# Fitting a helical minibinder to an IrrE N-terminal-like domain

A surface of strands and loops poses a mixed chemical problem. Its exposed aromatic and aliphatic side chains offer nonpolar packing, while the charges and backbone groups between them need polar partners if they are to give up water. Such a site was presented here by an IrrE N-terminal-like domain-containing protein from the unclassified Microgenomates group. All structures and binding outcomes below were predicted by computation, and none was observed experimentally.

Target sequence: MQNARRRAEKILRKYKISTAPINIMKIVKGERLCLVPWSFKGRLEEVYLGDCIGVKKDLPCCQRRELVAHALGHHFLGDGNHCYYATHNHLVLKKQERGAQYFAGFLLIPRALLRKNKKMRPAELADYFCVTEKFVKKRLRLEKALKS

Starting minibinder, 94 residues: MSEEEEKLRELFAQYRLLMKEIYDSPDESERLFEILSRAIIRHFAKQAAEIFGGKIDKELIKKLLVESFSPKEFSEEDLESIIEKFFKELEKLQ

This is the structural model for those sequences.
Amino acid sequence: MQNARRRAEKILRKYKISTAPINIMKIVKGERLCLVPWSFKGRLEEVYLGDCIGVKKDLPCCQRRELVAHALGHHFLGDGNHCYYATHNHLVLKKQERGAQYFAGFLLIPRALLRKNKKMRPAELADYFCVTEKFVKKRLRLEKALKS
Amino acid sequence: MSEEEEKLRELFAQYRLLMKEIYDSPDESERLFEILSRAIIRHFAKQAAEIFGGKIDKELIKKLLVESFSPKEFSEEDLESIIEKFFKELEKLQ
Repeated sequence: MQNARRRAEKILRKYKISTAPINIMKIVKGERLCLVPWSFKGRLEEVYLGDCIGVKKDLPCCQRRELVAHALGHHFLGDGNHCYYATHNHLVLKKQERGAQYFAGFLLIPRALLRKNKKMRPAELADYFCVTEKFVKKRLRLEKALKS
Repeated sequence: MSEEEEKLRELFAQYRLLMKEIYDSPDESERLFEILSRAIIRHFAKQAAEIFGGKIDKELIKKLLVESFSPKEFSEEDLESIIEKFFKELEKLQ
């Protein structure tokens, strides 16, 4: 968790990103990753392939941003050799998969910006960061675990 | 069954599923298909090579690719292309 947070903060500094909503495409382009929208028919919504991110076509903007941030977690924390996961099933996660999920949270909802807006309700934070309310609630649980 | 064979079977089950996903989407642009399929093939060729600590057993890889990519799911032409491109990517890693 702390490694994922420190890495996300380092990447935001590298790309000089300090305002919400986080410009995640600046990071994707800067890392020379190819983002490929694709009409995946099964349960697959995302693949990270080392130099390419495949993302399910026609997802709402907030959901797409969350998936791209998750793929960046695998990119920056080490490749872990994980191309698939069930997007609606969180029952079993490898250590690398959990790290990538933590990274996405700290990347899209940076701690510094969250603290500046700590009076906002989850729905207001979701609008502010351009993510789903579910994603905000997960991020708030991580903040409590940090004993901030 | 050897440890390498077991790992390769698991890897190629994932490879087959992903290639099936892109082949079943015929309305996508030819350019995006080429980009994504090439990335997938390169990724799985790298993973296959990493399973071996030393010399890569190309005969085992070919056997398991043919076995894993059922003819019912892919035309003979598509299967031949998938295998050929996989070995081209594998050879670049040596």

In the starting model, the binder gathered I22 from helix 1, S25 and E28 from the following loop, and L32, F33 and L36 from helix 2 around target W38. Farther along helix 2, A39, I40 and H43 met target L49. Each mutant was compared with its parent sequence, the best design available when it was made.

## The helical faces and their margins

The first mutant combined Q14I in helix 1 with R42H in helix 2. Q14 had no steady contact, whereas R42 formed a salt bridge with target D51. Grafting these changes onto the parent sequence loosened its predicted grip, and they were dropped. I14 only grazed target V92, H42 found no lasting partner, and binder Q47 lost its hydrogen bond to target N81. A shorter, mostly neutral histidine probably could not replace arginine beside an aspartate, although the changes were not separated.

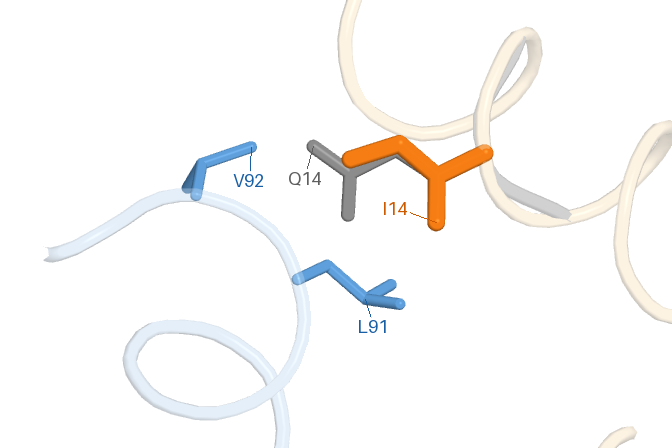
Q14I near target L91 and V92, with the old binder laid onto the new pose, the old side chain gray, the new one orange and target residues blue. In every panel, a dashed line is a polar contact in that particular model; the discussion ignores those that don't recur across predictions.

F33Y and I40N altered helix 2, where F33 lay against target W38 and I40 against target L49. With the binder so modified, its computed affinity fell sharply, and the pair was discarded. The mutant could not be placed reliably on the target. Both changes added polarity at nonpolar contacts, which plausibly made burial more costly, but either could have dominated.

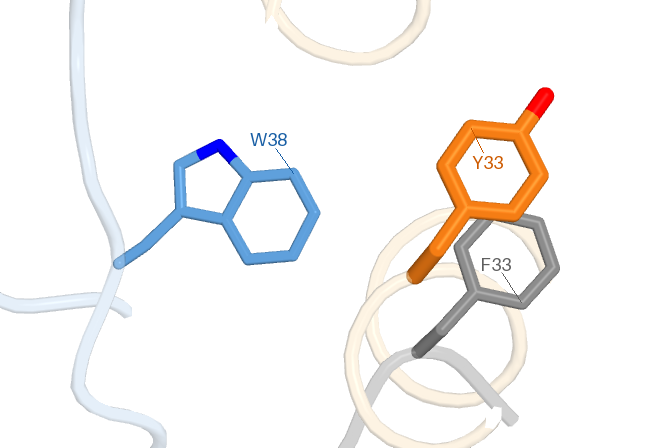
F33Y beside target W38.

H43M replaced a helix 2 histidine that rested on target L49 and C83. When methionine was put into the binder, predicted affinity rose, and this mutant became the parent sequence. M43 kept both contacts and also reached target N81 and H82, although binder Q47 lost its hydrogen bond to N81. The flexible, nonpolar side chain probably followed the surface between these loops better than a rigid ring.

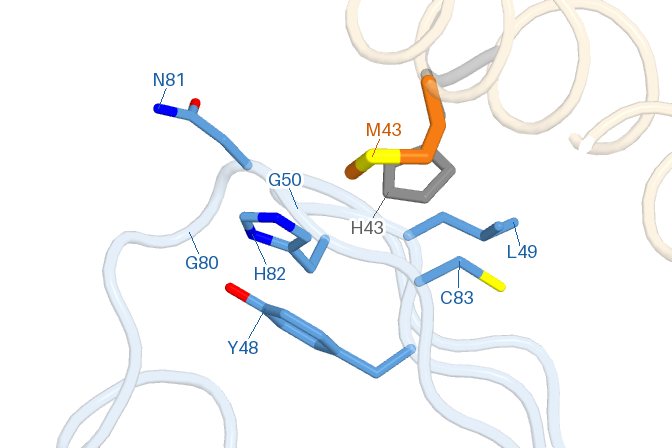
H43M among target L49, N81, H82 and C83.

E50Q removed the charge from a helix 2 residue that brushed target N81 and H82. The mutant was expected to associate with the target about as readily as the parent sequence, which was retained. Q50 made only glancing contact with N81, suggesting that the charge contributed little in this pose.

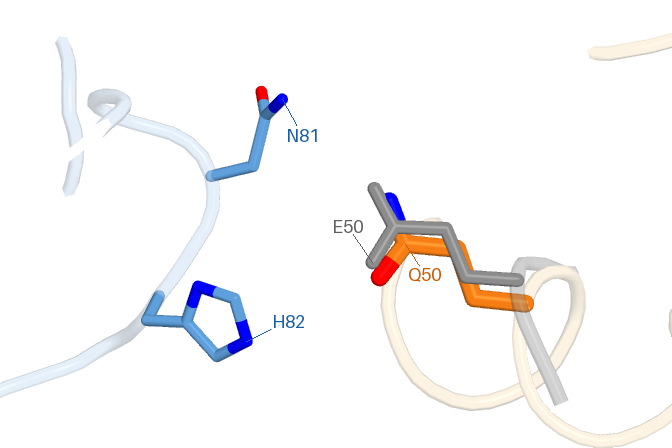
E50Q near target N81 and H82.

D24A trimmed a helix 1 residue that scarcely reached target K41. The prediction was essentially no effect on binding, and the change was not kept. A24 was just as marginal a neighbor, so the aspartate had apparently gained little from the nearby lysine.

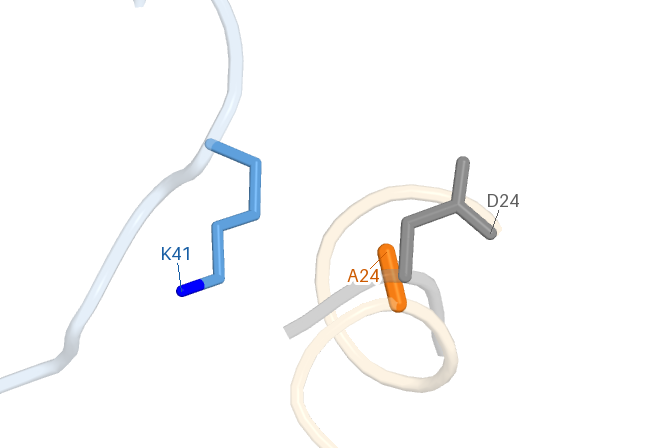
D24A near target K41.

I22T, M43K and F44H were made together. I22 had leaned on target W38, M43 had covered target L49, N81, H82 and C83, and F44 had lightly touched C83. Adding the three weakened the modelled hold on the target, so the parent sequence stood. T22 still met W38, and H44 skimmed target Y85. K43 lay against target L49, C83 and Y85 and hydrogen-bonded to the backbone of target Y48, but binder L36 and A39 lost target V36 and C52, respectively. The new bond may not have repaid the cost of burying more polar groups.

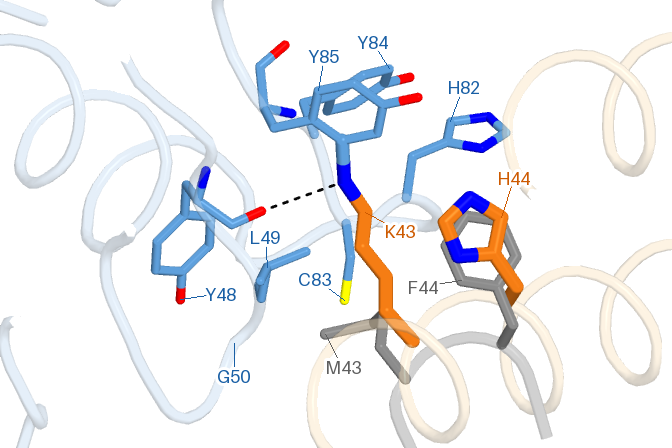
M43K and F44H beside target Y48, L49, C83 and Y85.

## The connecting loop and helix 1

S25W and E28D in the loop accompanied K46S in helix 2. S25 and E28 had both contacted target W38 and hydrogen-bonded to the backbone of target S39. S25 also bonded to W38, while E28 bonded to the S39 side chain and paired with target K57. K46 hardly touched target N81. Through these changes predicted affinity dropped steeply, and none was retained. No dependable pose emerged. A bulky indole and a shortened acid could each have upset the loop's closely spaced hydrogen bonds.

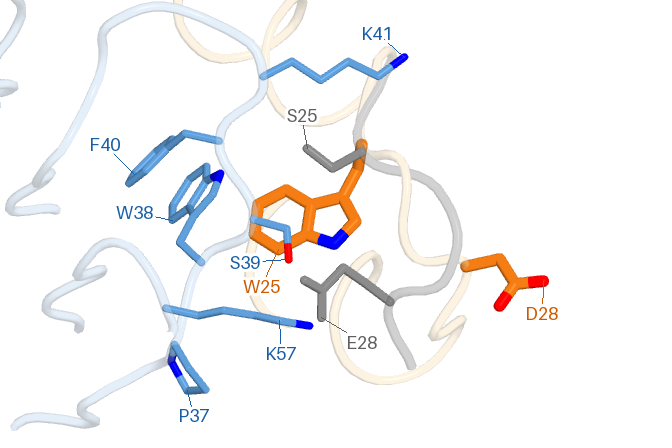
S25W and E28D around target W38, S39 and K57.

L17Y in helix 1 and F52S in helix 2 replaced residues with no steady target contact. Once they were introduced, computed affinity increased, and both entered the parent sequence. Y17 settled against target N89, while S52 remained unengaged. Binder Q14 gained target N89 and L91, binder L18 shifted from target V47 to Y84, and binder M43 lost target N81. The longer reach of tyrosine may have extended the interface along helix 1, but an indirect contribution from S52 could not be excluded.

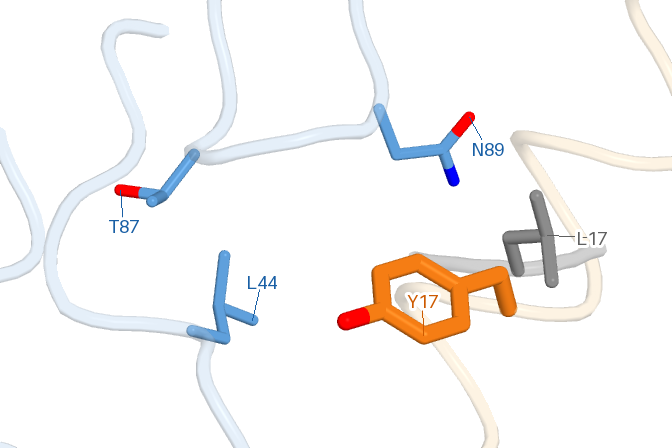
L17Y near target L44, T87 and N89.

The next mutant carried E10D, E21V and L32F. In helix 1, E10 had grazed target L91, and E21 had touched target K41 and L44 while hydrogen-bonding to the K41 backbone. L32 had covered target V36 and W38. This mutant was predicted to associate less readily than the parent sequence and was set aside. D10 made no steady contact, V21 met target F40 and L44, and F32 added target P37. However, valine could not supply the side-chain hydrogen bond, and binder Q14 and Y17 lost their recently gained contacts. Those losses may have outweighed the new packing.

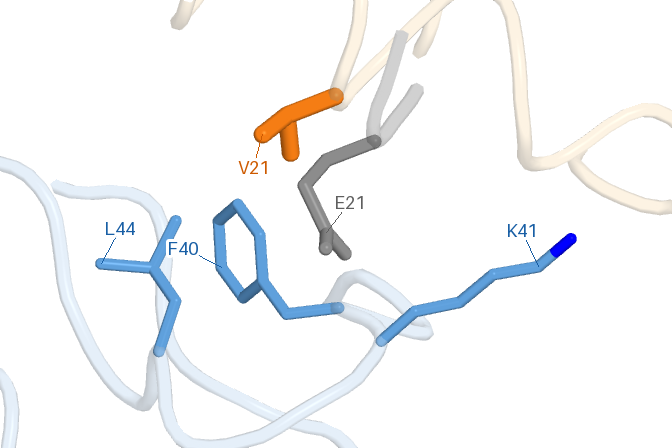
E21V beside target F40, K41 and L44.

S29D placed a charge at a loop position that only skirted target W38. The calculation left binding about where it had been, and serine stayed. D29 was equally peripheral, so its carboxylate probably remained in water.

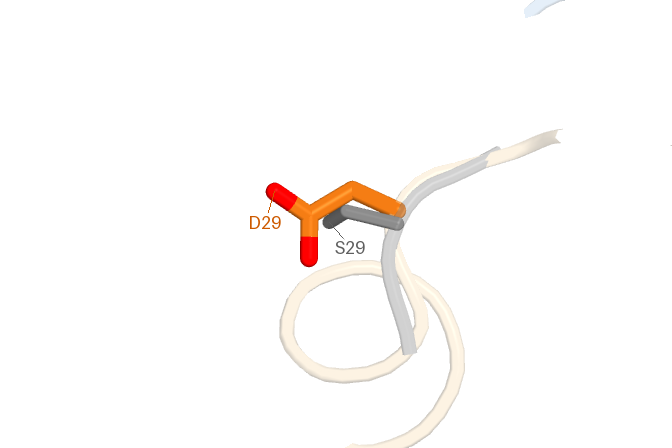
S29D, with no target residue close enough to be drawn.

Q14T, L18I and I22V altered successive turns of helix 1. Q14 had contacted target Y84, N89 and L91, L18 target Y84, and I22 target W38. Grafting on this set improved the predicted grip, and all three were carried forward. T14 and I18 met target Y85, as did binder Y17 on leaving target N89. I18 also reached target V47, and V22 added a backbone hydrogen bond to its packing against W38. Binder E21 lost its bond to target K41 but gained contact with target F40 and G42. These compact, beta-branched residues seemed to reseat the helix, though no single change could be credited.

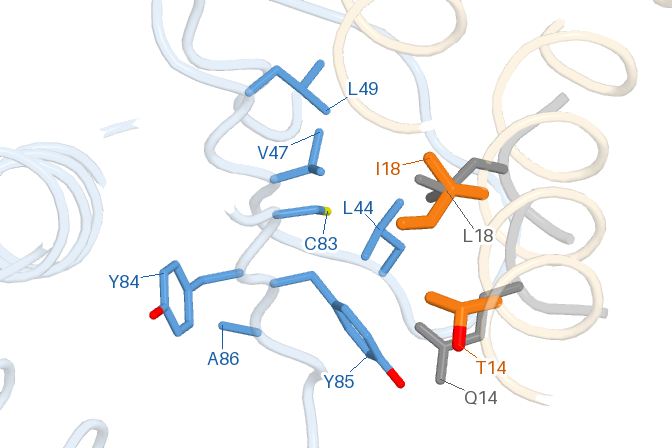
L18I and Q14T near target V47, Y84 and Y85.

## Helix 2 against the strands

F33M, L36I and A39K ran along helix 2. F33 had touched target W38, L36 had spanned target V36, W38 and F40, and A39 had sat against target L49 and C52. The modified binder's computed affinity fell greatly, and the set was rejected. M33 kept W38, I36 no longer reached F40, and K39 kept C52 but exchanged L49 for a salt bridge with target D51. Binder S25 rearranged its contacts, and binder V22 lost its backbone bond to W38. The new charge pair apparently could not compensate for disturbed packing.

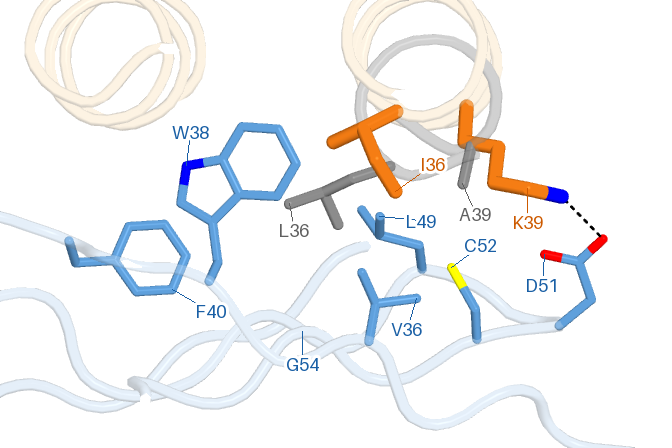
L36I and A39K facing target V36, W38, F40, L49, D51 and C52.

A39I alone enlarged the alanine beside target L49 and C52. When isoleucine was put there, predicted affinity declined sharply, and alanine was retained. I39 touched the same residues, and binder K46 gained a hydrogen bond to target N81. Yet binder V22 lost its backbone bond to target W38, and binder Q47 its bond to the backbone of target C83. Losses so far apart suggested that the extra bulk had shifted the binder's seating.

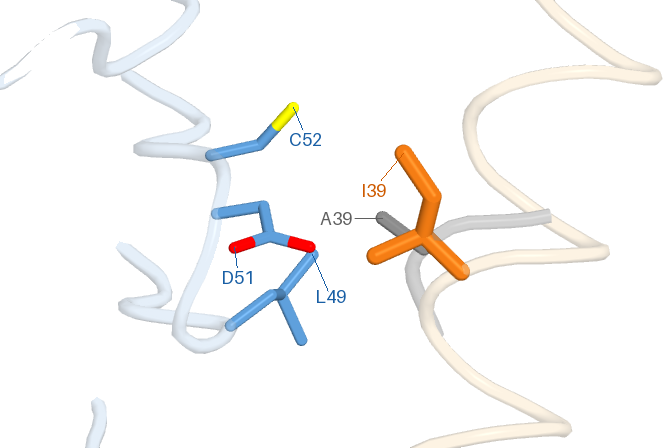
A39I beside target L49, D51 and C52.

## Around target W38

D27K reversed the charge of a loop residue that now lay against target W38 and formed a salt bridge with target K57. The mutant was modelled as associating about as readily as the parent sequence and was not adopted. K27 lost the bridge and only brushed W38, while binder S25 gained a hydrogen bond to the backbone of target K41. Either that bond compensated or the bridge was worth little, as is common for exposed charge pairs.

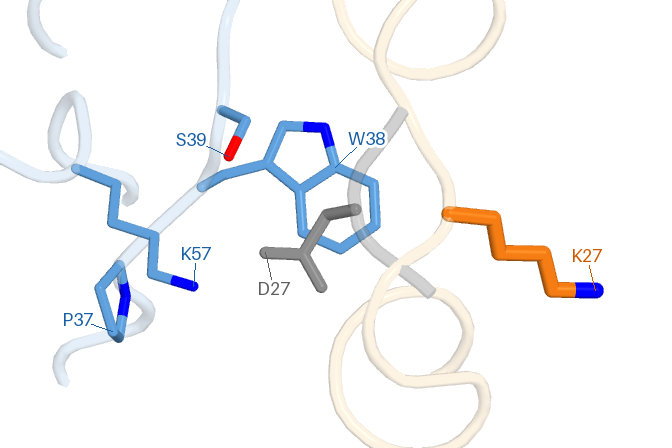
D27K near target W38 and K57.

S25Y, F33A and E50L came together. S25 had nestled against target W38, hydrogen-bonding to it and to the backbone of target S39. F33 had also touched W38, and E50 by now bonded to target H82. The prediction was greatly reduced binding, and the parent sequence was kept. Y25 lay against target W38, S39 and K41 without the serine's bonds, A33 still met W38, and L50 merely grazed target N81. Binder V22 lost its backbone bond, and binder E21 traded a bond to the target backbone at R43 for one at K41. Disrupted hydrogen bonding was a likely cause, perhaps compounded by removal of the phenyl ring.

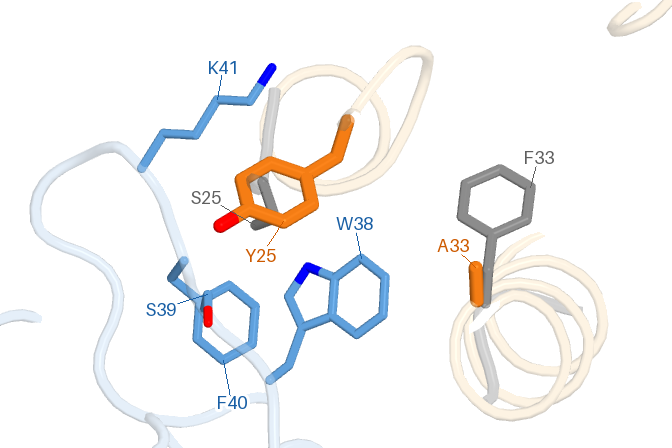
S25Y and F33A around target W38, S39 and K41.

E21W was paired with S25V. E21 had contacted target F40, G42 and L44 and hydrogen-bonded to the target backbone at G42 and R43, while S25 bonded to target W38 and S39. Adding the pair severely loosened the predicted grip, and neither change was kept. The model gave no trustworthy pose from which to read contacts. Neither replacement was likely to reproduce the old bonds, which may have left the target backbone without partners.

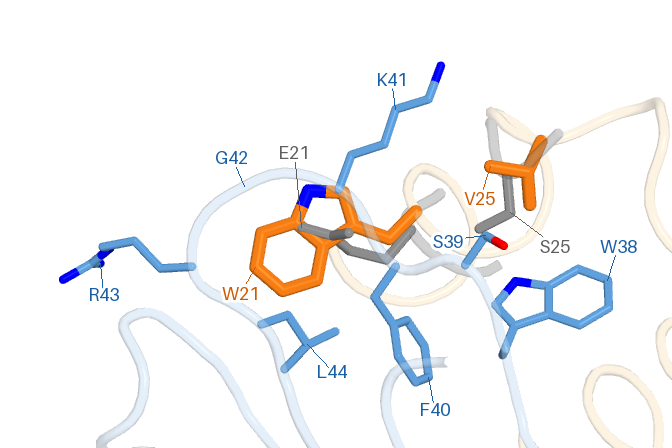
E21W and S25V along target residues W38 to L44.

L36S shortened the helix 2 leucine that bridged target V36, W38 and F40. Through this single change computed affinity fell steeply, and leucine stayed. No bound arrangement could be assigned with confidence. A small, polar serine probably left a gap in the middle of the nonpolar contact.

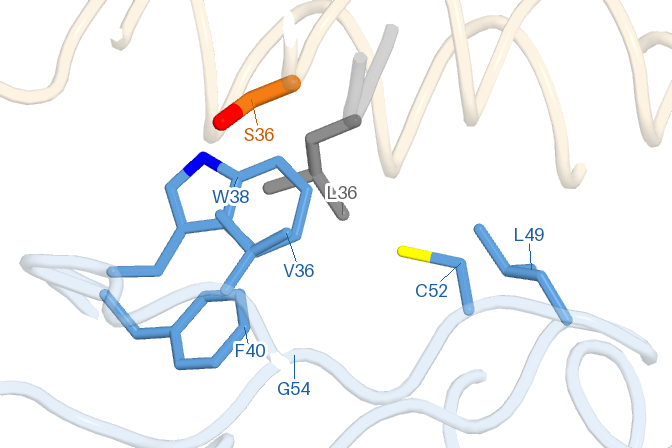
L36S facing target V36, W38 and F40.

## The assembled interface

The best design was the mutant that added Q14T, L18I and I22V to the earlier H43M, L17Y and F52S. It was predicted to bind far better than the starting design, and its interface was modelled with confidence.

Final sequence: MSEEEEKLRELFATYRYIMKEVYDSPDESERLFEILSRAIIRMFAKQAAEISGGKIDKELIKKLLVESFSPKEFSEEDLESIIEKFFKELEKLQ

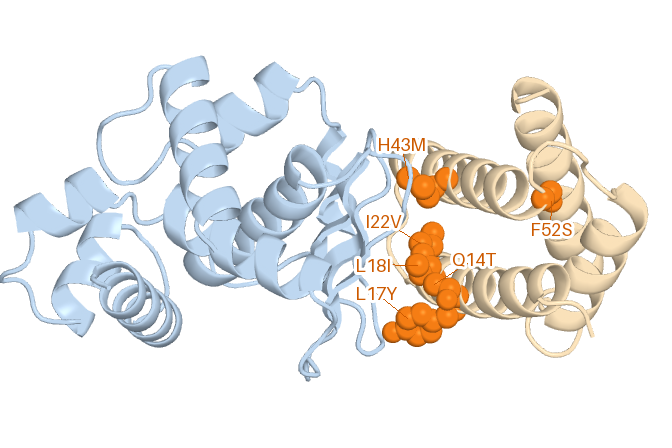
The final complex, with the target pale blue, the binder pale orange and side chains that differ from the start shown as orange spheres.

The predictions favored a nonpolar face on helix 2, with binder L32, F33 and L36 around target W38, and binder A39, I40 and M43 around target L49. Single changes gave the clearest guidance: leucine over serine at 36, small alanine over isoleucine at 39, and flexible methionine over histidine at 43.

Evidence from combined changes was less specific. It favored binder T14, Y17 and I18 against target Y85, with a compact V22 beside target W38. It also supported keeping well-placed polar groups, namely binder E21 at the backbone of target G42 and R43, the short hydroxyl side chain of binder S25 at target W38 and S39, and binder R42 opposite target D51.

Binder positions 24, 27, 29 and 50 tolerated the single changes tried, without predicted gain. The models argued against adding bulk at 39, putting polar groups into the nonpolar face, or trading the hydrogen bonds at 21 and 25 for packing alone.